# A nanobody interface with Methyltransferase type 11

Target, Methyltransferase type 11: MVEIFKTDISTEKEAKKVKRKLENLFPDYKINFDLEDCDNILRLENNYIDISLVISVLTEHKIEWLGD

Starting nanobody, numbered sequentially along the chain: DVQLVESGGGLVQPGGSLRLSCAASGRTSSILITGWFRQAPGKAREFVVAITDAGVILDAVSLEGRFTISRDNAKNTVYLQINSLRPEDTAVYYCASILRGGIMDPKDADTYHYWGQGTLVTVSS

Predicted complex (target, then binder):
Amino acid sequence: MVEIFKTDISTEKEAKKVKRKLENLFPDYKINFDLEDCDNILRLENNYIDISLVISVLTEHKIEWLGD
Amino acid sequence: DVQLVESGGGLVQPGGSLRLSCAASGRTSSILITGWFRQAPGKAREFVVAITDAGVILDAVSLEGRFTISRDNAKNTVYLQINSLRPEDTAVYYCASILRGGIMDPKDADTYHYWGQGTLVTVSS
């Protein structure tokens, strides 16, 4: 399962900070930022992804979940 | 095409409790986040707390545990339990929703798609 978020996280410093928070909560997730994309993409990969908990980590940011 | 109706506001004494309700109708399956905001006279609207459709609480650190949010999916209703009421809790309380597929910032009122009319909570001194 892969989930994609558009984010307002535009710097590598903030992306690293958020990635560490997500890795601590979800040690089995593959977590990647694509800051070369104008939408500052956050990509999560795992067998199961808890969207509600991911949103709870990202409450300081504007995000758009591209899943359905 | 989502309608939200708050209820349960009123006049209470300090230390009292109220339970506010936010009843949703229309396209309720599209709701991802339901949030509570409050606006005191002469002040900006303030985020209180939110809950996802799966029941994950999106909390504000400054609530001191006095506010408890819950949901009843069978009734399409979100509740805000307010305990140990203080005069500074006097405000109009609004519920609001963010739909799936939208921009989400639970603390930012501007990202919420639908709003209720508000219910007044007055805490007497």

All structures and binding effects described here came from computation, not from measurement.

## The target's E60 and helix

The first trial was K107R, in the binder's CDR3, where the lysine formed a salt bridge with target E60. The replacement was expected to hurt, and the variant could not be placed reliably on the target. Arginine kept the positive charge, so its broader tip may have fitted less well, though the contacts did not settle this.

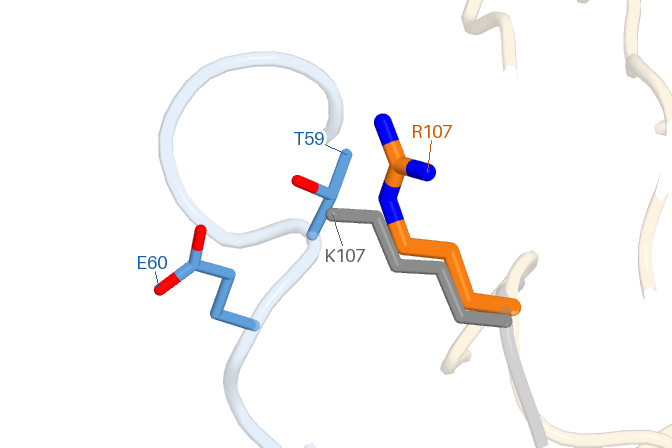
K107R near target T59 and E60, with the old side chain gray, the new one orange and the target's residues blue. Throughout, dashed lines are the polar contacts of just the one model drawn; the text counts only contacts that most of the models share.

In CDR2, A54H replaced an alanine that only grazed target S52. This variant was predicted to bind more weakly than the parent, the best design so far, and its position on the target was uncertain. There may have been too little room for a ring.

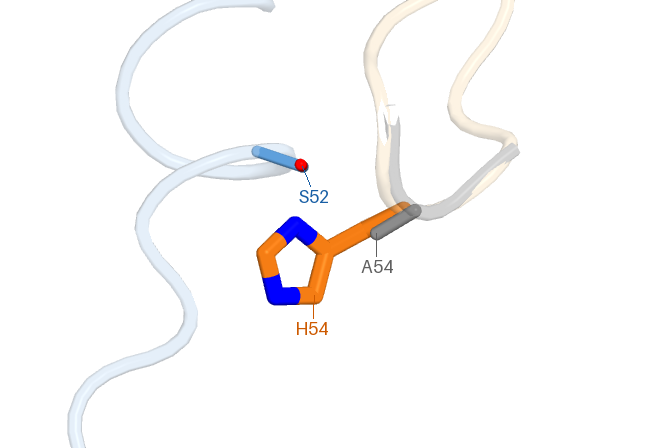
A54H laid onto the parent's pose, beside target S52.

Nearby, V56G removed a CDR2 side chain that rested against S52 and L53 in the target's helix. The design underperformed badly in silico, with no dependable binding geometry. Glycine offers no side chain to cover a leucine and makes a backbone more flexible, and either effect could have contributed. The starting design remained the parent.

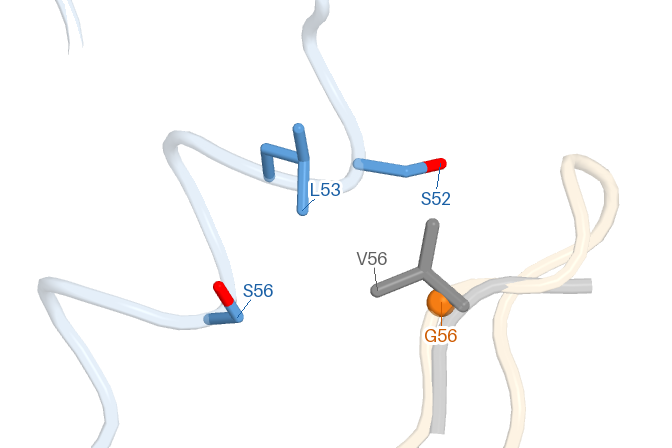
V56G laid onto the parent's pose, with target S52, L53 and S56.

## CDR3 along the target's strand and loop

M104I altered a CDR3 methionine that lay against target I55, I63 and W65 and shared a backbone-to-backbone hydrogen bond with I63. The variant was predicted to bind much more tightly and became the parent. Isoleucine kept the hydrogen bond and the contacts with I55 and I63, while giving up W65. Being stiffer and branched close to the backbone, it probably steadied the pairing with the target's strand while still covering the nonpolar surface.

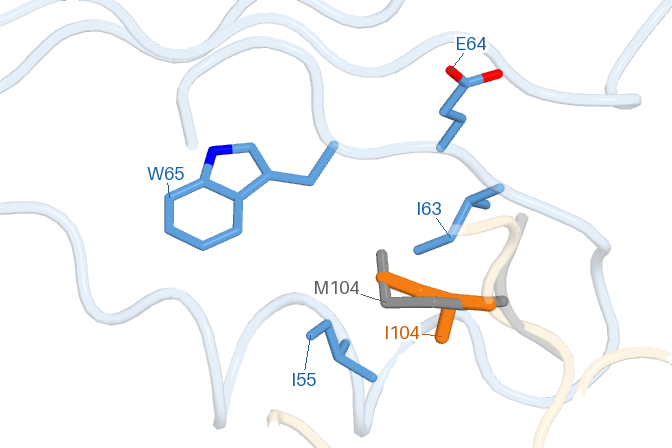
M104I among target I55, I63, E64 and W65.

Further along CDR3, D108R reversed the charge of an aspartate that formed a salt bridge with target K62. This was expected to hurt a great deal, and no reliable complex emerged. A long, positive side chain facing the target's lysine would plausibly have repelled it.

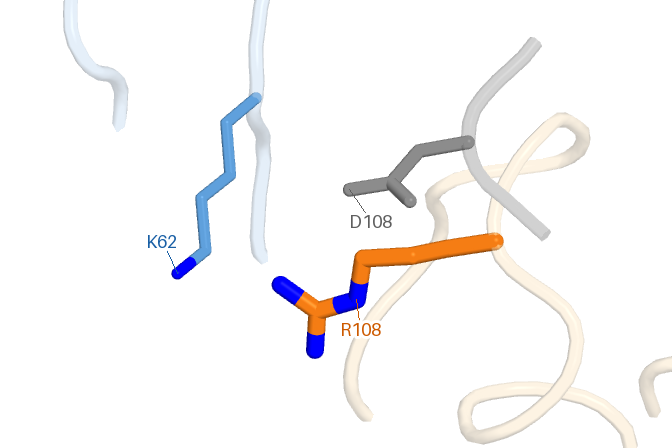
D108R next to target K62.

## CDR1 and CDR2 at the helix

The binder's T52, in CDR2, sat against target S52 and hydrogen-bonded to it. With T52W, predicted binding was far worse, and the nanobody's placement became uncertain. Tryptophan lacks threonine's hydroxyl and is much larger, so it likely both broke the bond and crowded the helix.

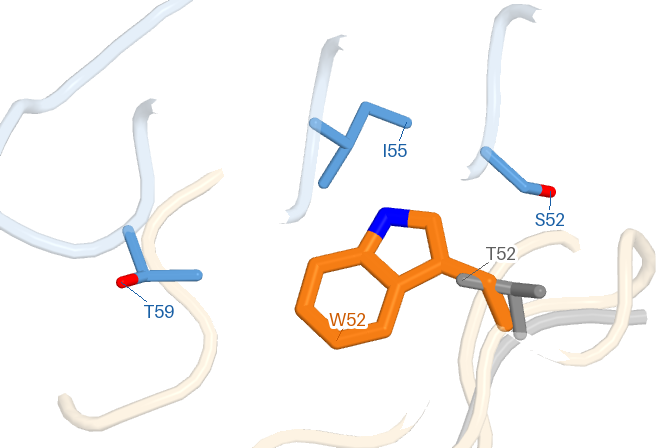
T52W laid onto the parent's pose, with target S52, I55 and T59.

In CDR1, I33M changed a residue that made only glancing contact with target I55. It underperformed the parent by a wide margin in silico and gave no trustworthy pose. So faint a contact did not explain the loss, although the isoleucine may have supported the nanobody's own loops.

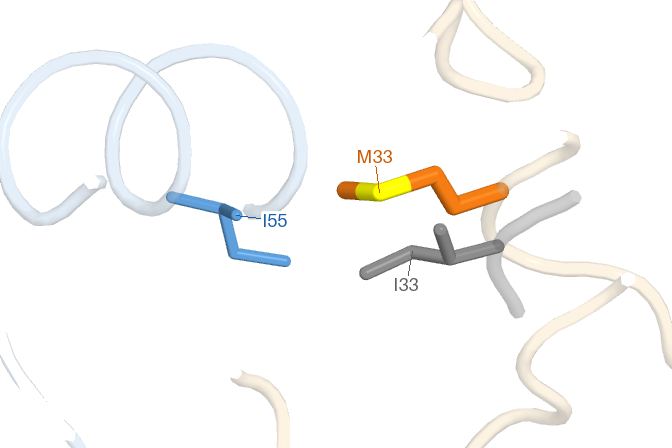
I33M near target I55.

V56Q returned to the CDR2 valine that touched target S52 and L53. The glutamine variant was predicted to bind more weakly. It kept both neighbors and also reached target S56, so wider contact was not enough. Taken with the glycine result, this suggested a preference for a compact, nonpolar side chain against the target's L53.

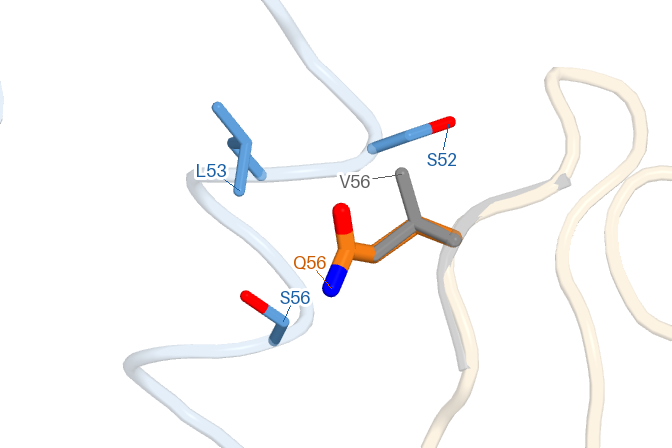
V56Q with target S52, L53 and S56.

## The CDR3 glycines

G101A added a methyl group to a binder residue whose backbone hydrogen-bonded to target D68. The replacement was expected to hurt. The alanine held no consistent contact with the target, perhaps because the bond required a backbone shape that glycine adopts more easily.

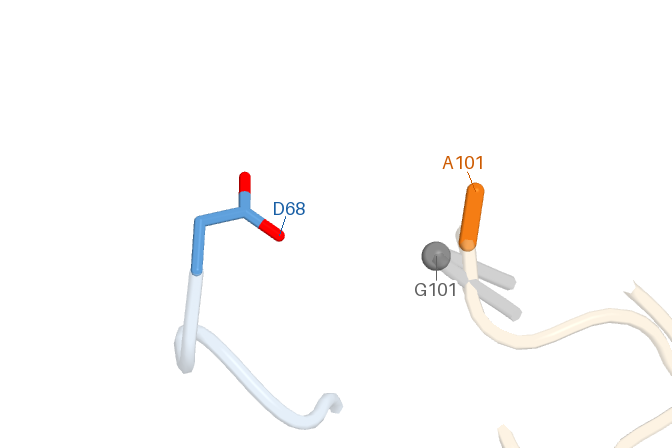
G101A near target D68.

Its neighbor, the binder's G102, just brushed target I63 and E64. G102P was predicted to bind far worse, and the model could not settle on a convincing complex. Proline restricts the backbone and has no amide hydrogen, which may have distorted CDR3 as it approached the target's strand. The parent still carried M104I alone.

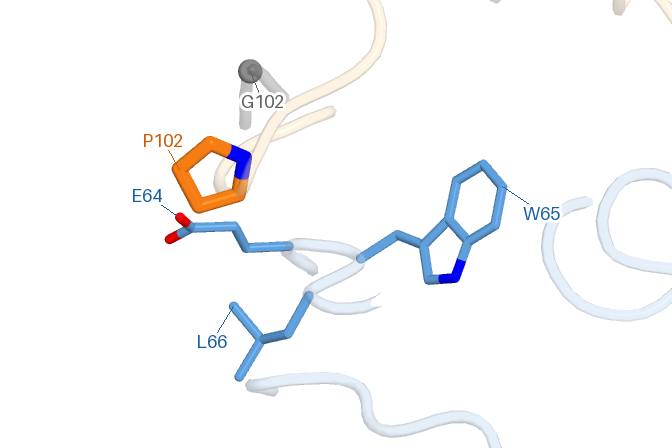
G102P laid onto the parent's pose, with target E64, W65 and L66.

## CDR3 around the target's K62

D105Y put an aromatic ring in place of a CDR3 aspartate that touched only target K62. It outperformed the parent in silico and was carried forward. The tyrosine spread across target T59, E60, H61 and K62, and its broad face probably covered this loop better than a short acid could.

The salt bridges shifted as well. The one between binder K107 and target E60, seen at the start but absent from the M104I parent, returned, while binder D108 lost its bridge to target K62. That latter bridge was evidently dispensable here, which favored repulsion or crowding as the explanation for the earlier D108R result.

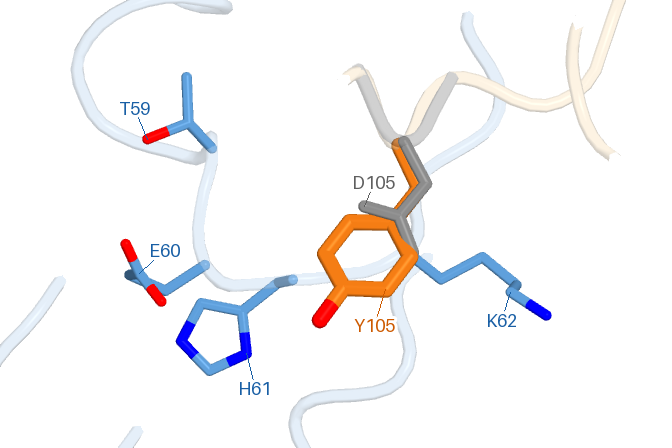
D105Y beside target T59, E60, H61 and K62.

Y105F then removed the hydroxyl from the tyrosine lying along that loop. Predicted binding was about the same, and the parent kept its tyrosine. Phenylalanine still met target E60, H61 and K62, though not T59, suggesting that the ring mattered more than the hydroxyl.

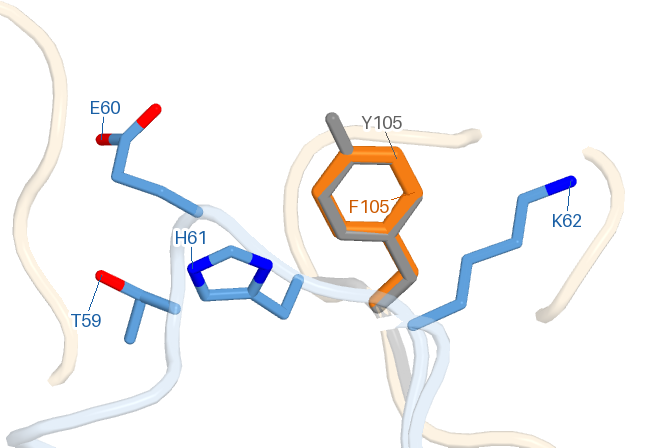
Y105F with target T59, E60, H61 and K62.

I103T placed a smaller, polar residue where a CDR3 isoleucine leaned on target K62. It was expected to make little difference and was not adopted. Threonine only skimmed target K62 and I63, so close nonpolar contact from this position appeared to contribute little.

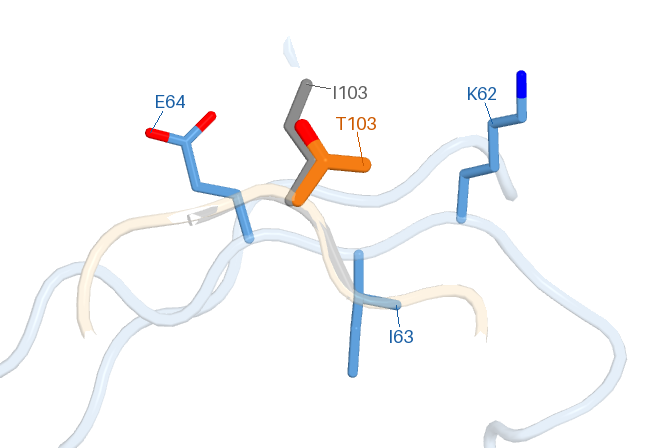
I103T near target K62, I63 and E64.

## The surface around the target's I55

I104V shortened the CDR3 isoleucine that touched target I55 and I63 and paired with the backbone of I63. The variant was predicted to bind more weakly. Valine preserved both interactions with I63 but no longer reached I55. Elsewhere, binder P106 met target T59 and binder D108 regained its salt bridge to target K62, while binder I103 lost contact with that lysine. Branching alone therefore seemed insufficient, and the side chain probably also needed the length to reach the helix.

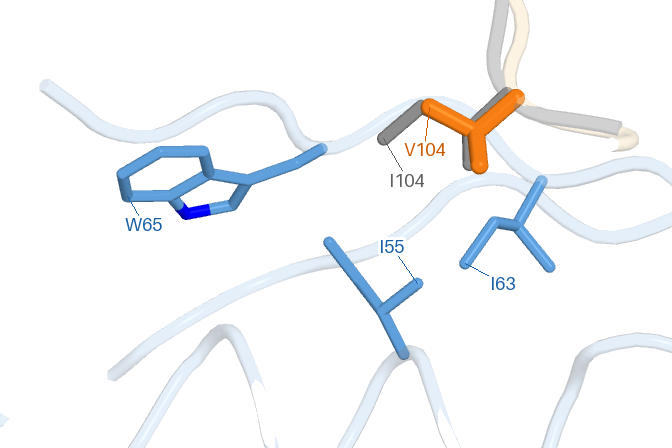
I104V with target I55, I63 and W65.

I104E put an acid in place of the same isoleucine, against target I55 and I63. In silico, it underperformed severely. Glutamate retained those contacts and the backbone pairing, and even added a hydrogen bond to the backbone of target W65. The likely cost was pulling a charge out of water and into nonpolar surroundings, which the extra bond could not repay.

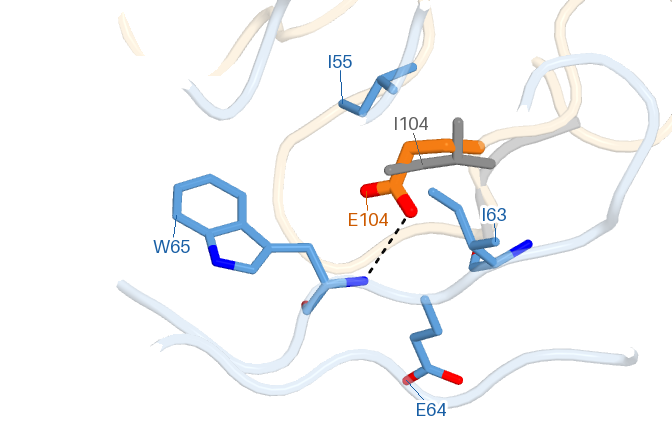
I104E among target I55, I63, E64 and W65.

In CDR2, L58Y replaced a leucine nestled against target I55, S56 and T59. This was expected to hurt greatly, and the variant had no reliable placement. A rigid, larger ring probably could not fit the space that leucine occupied along the helix.

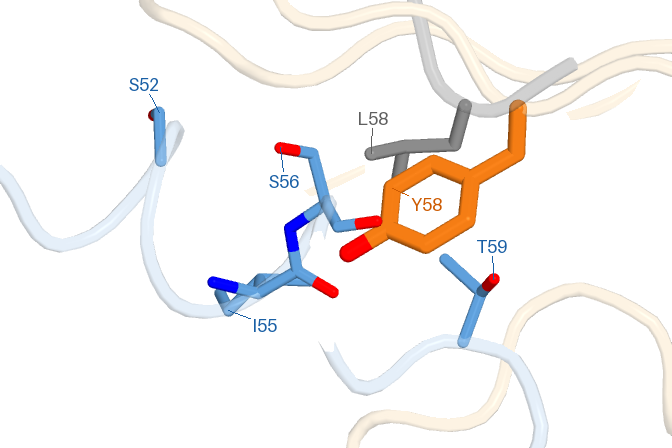
L58Y laid onto the parent's pose, with target S52, I55, S56 and T59.

## The resulting interface

The best design overall was M104I/D105Y. It was predicted to bind far better than the starting nanobody, and its interface was modelled with confidence.

Final sequence: DVQLVESGGGLVQPGGSLRLSCAASGRTSSILITGWFRQAPGKAREFVVAITDAGVILDAVSLEGRFTISRDNAKNTVYLQINSLRPEDTAVYYCASILRGGIIYPKDADTYHYWGQGTLVTVSS

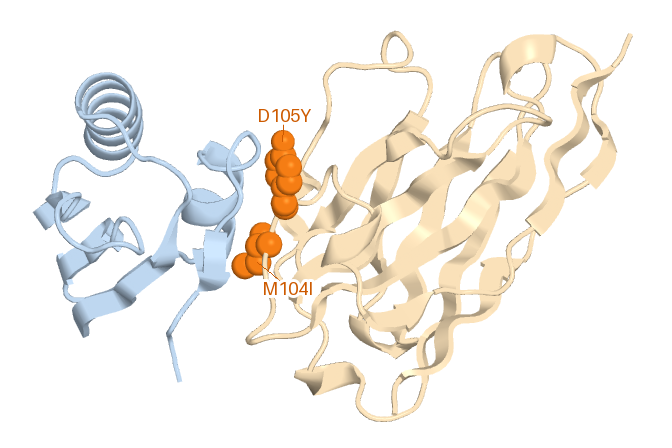
The whole final complex, with the target pale blue, the binder pale orange and the side chains that differ from the start as orange spheres.

## What this target wants from a binder

In CDR3, the predictions favored a branched, nonpolar side chain at binder position 104, long enough to touch both target I55 and I63 while its backbone paired with I63. Isoleucine did best among those tried. Position 105 favored an aromatic ring over the target's loop at E60 to K62, with tyrosine and phenylalanine about equal. Lysine was preferred to arginine at binder position 107, opposite target E60, whereas position 103 tolerated threonine.

Along the target's helix, the predictions favored keeping CDR2 as it began: T52 with its hydrogen bond to target S52, compact V56 against target L53, and L58 against target I55, S56 and T59.

They argued against rings at binder positions 52, 54 and 58, glycine or glutamine at 56, an acid at 104, and a positive charge at 108 facing target K62. They also favored leaving the binder's I33, G101 and G102 in place despite their modest contacts. Extra contacts were no guarantee of better predicted binding, and appeared to help only when the side chain's shape and polarity suited the surface beneath it.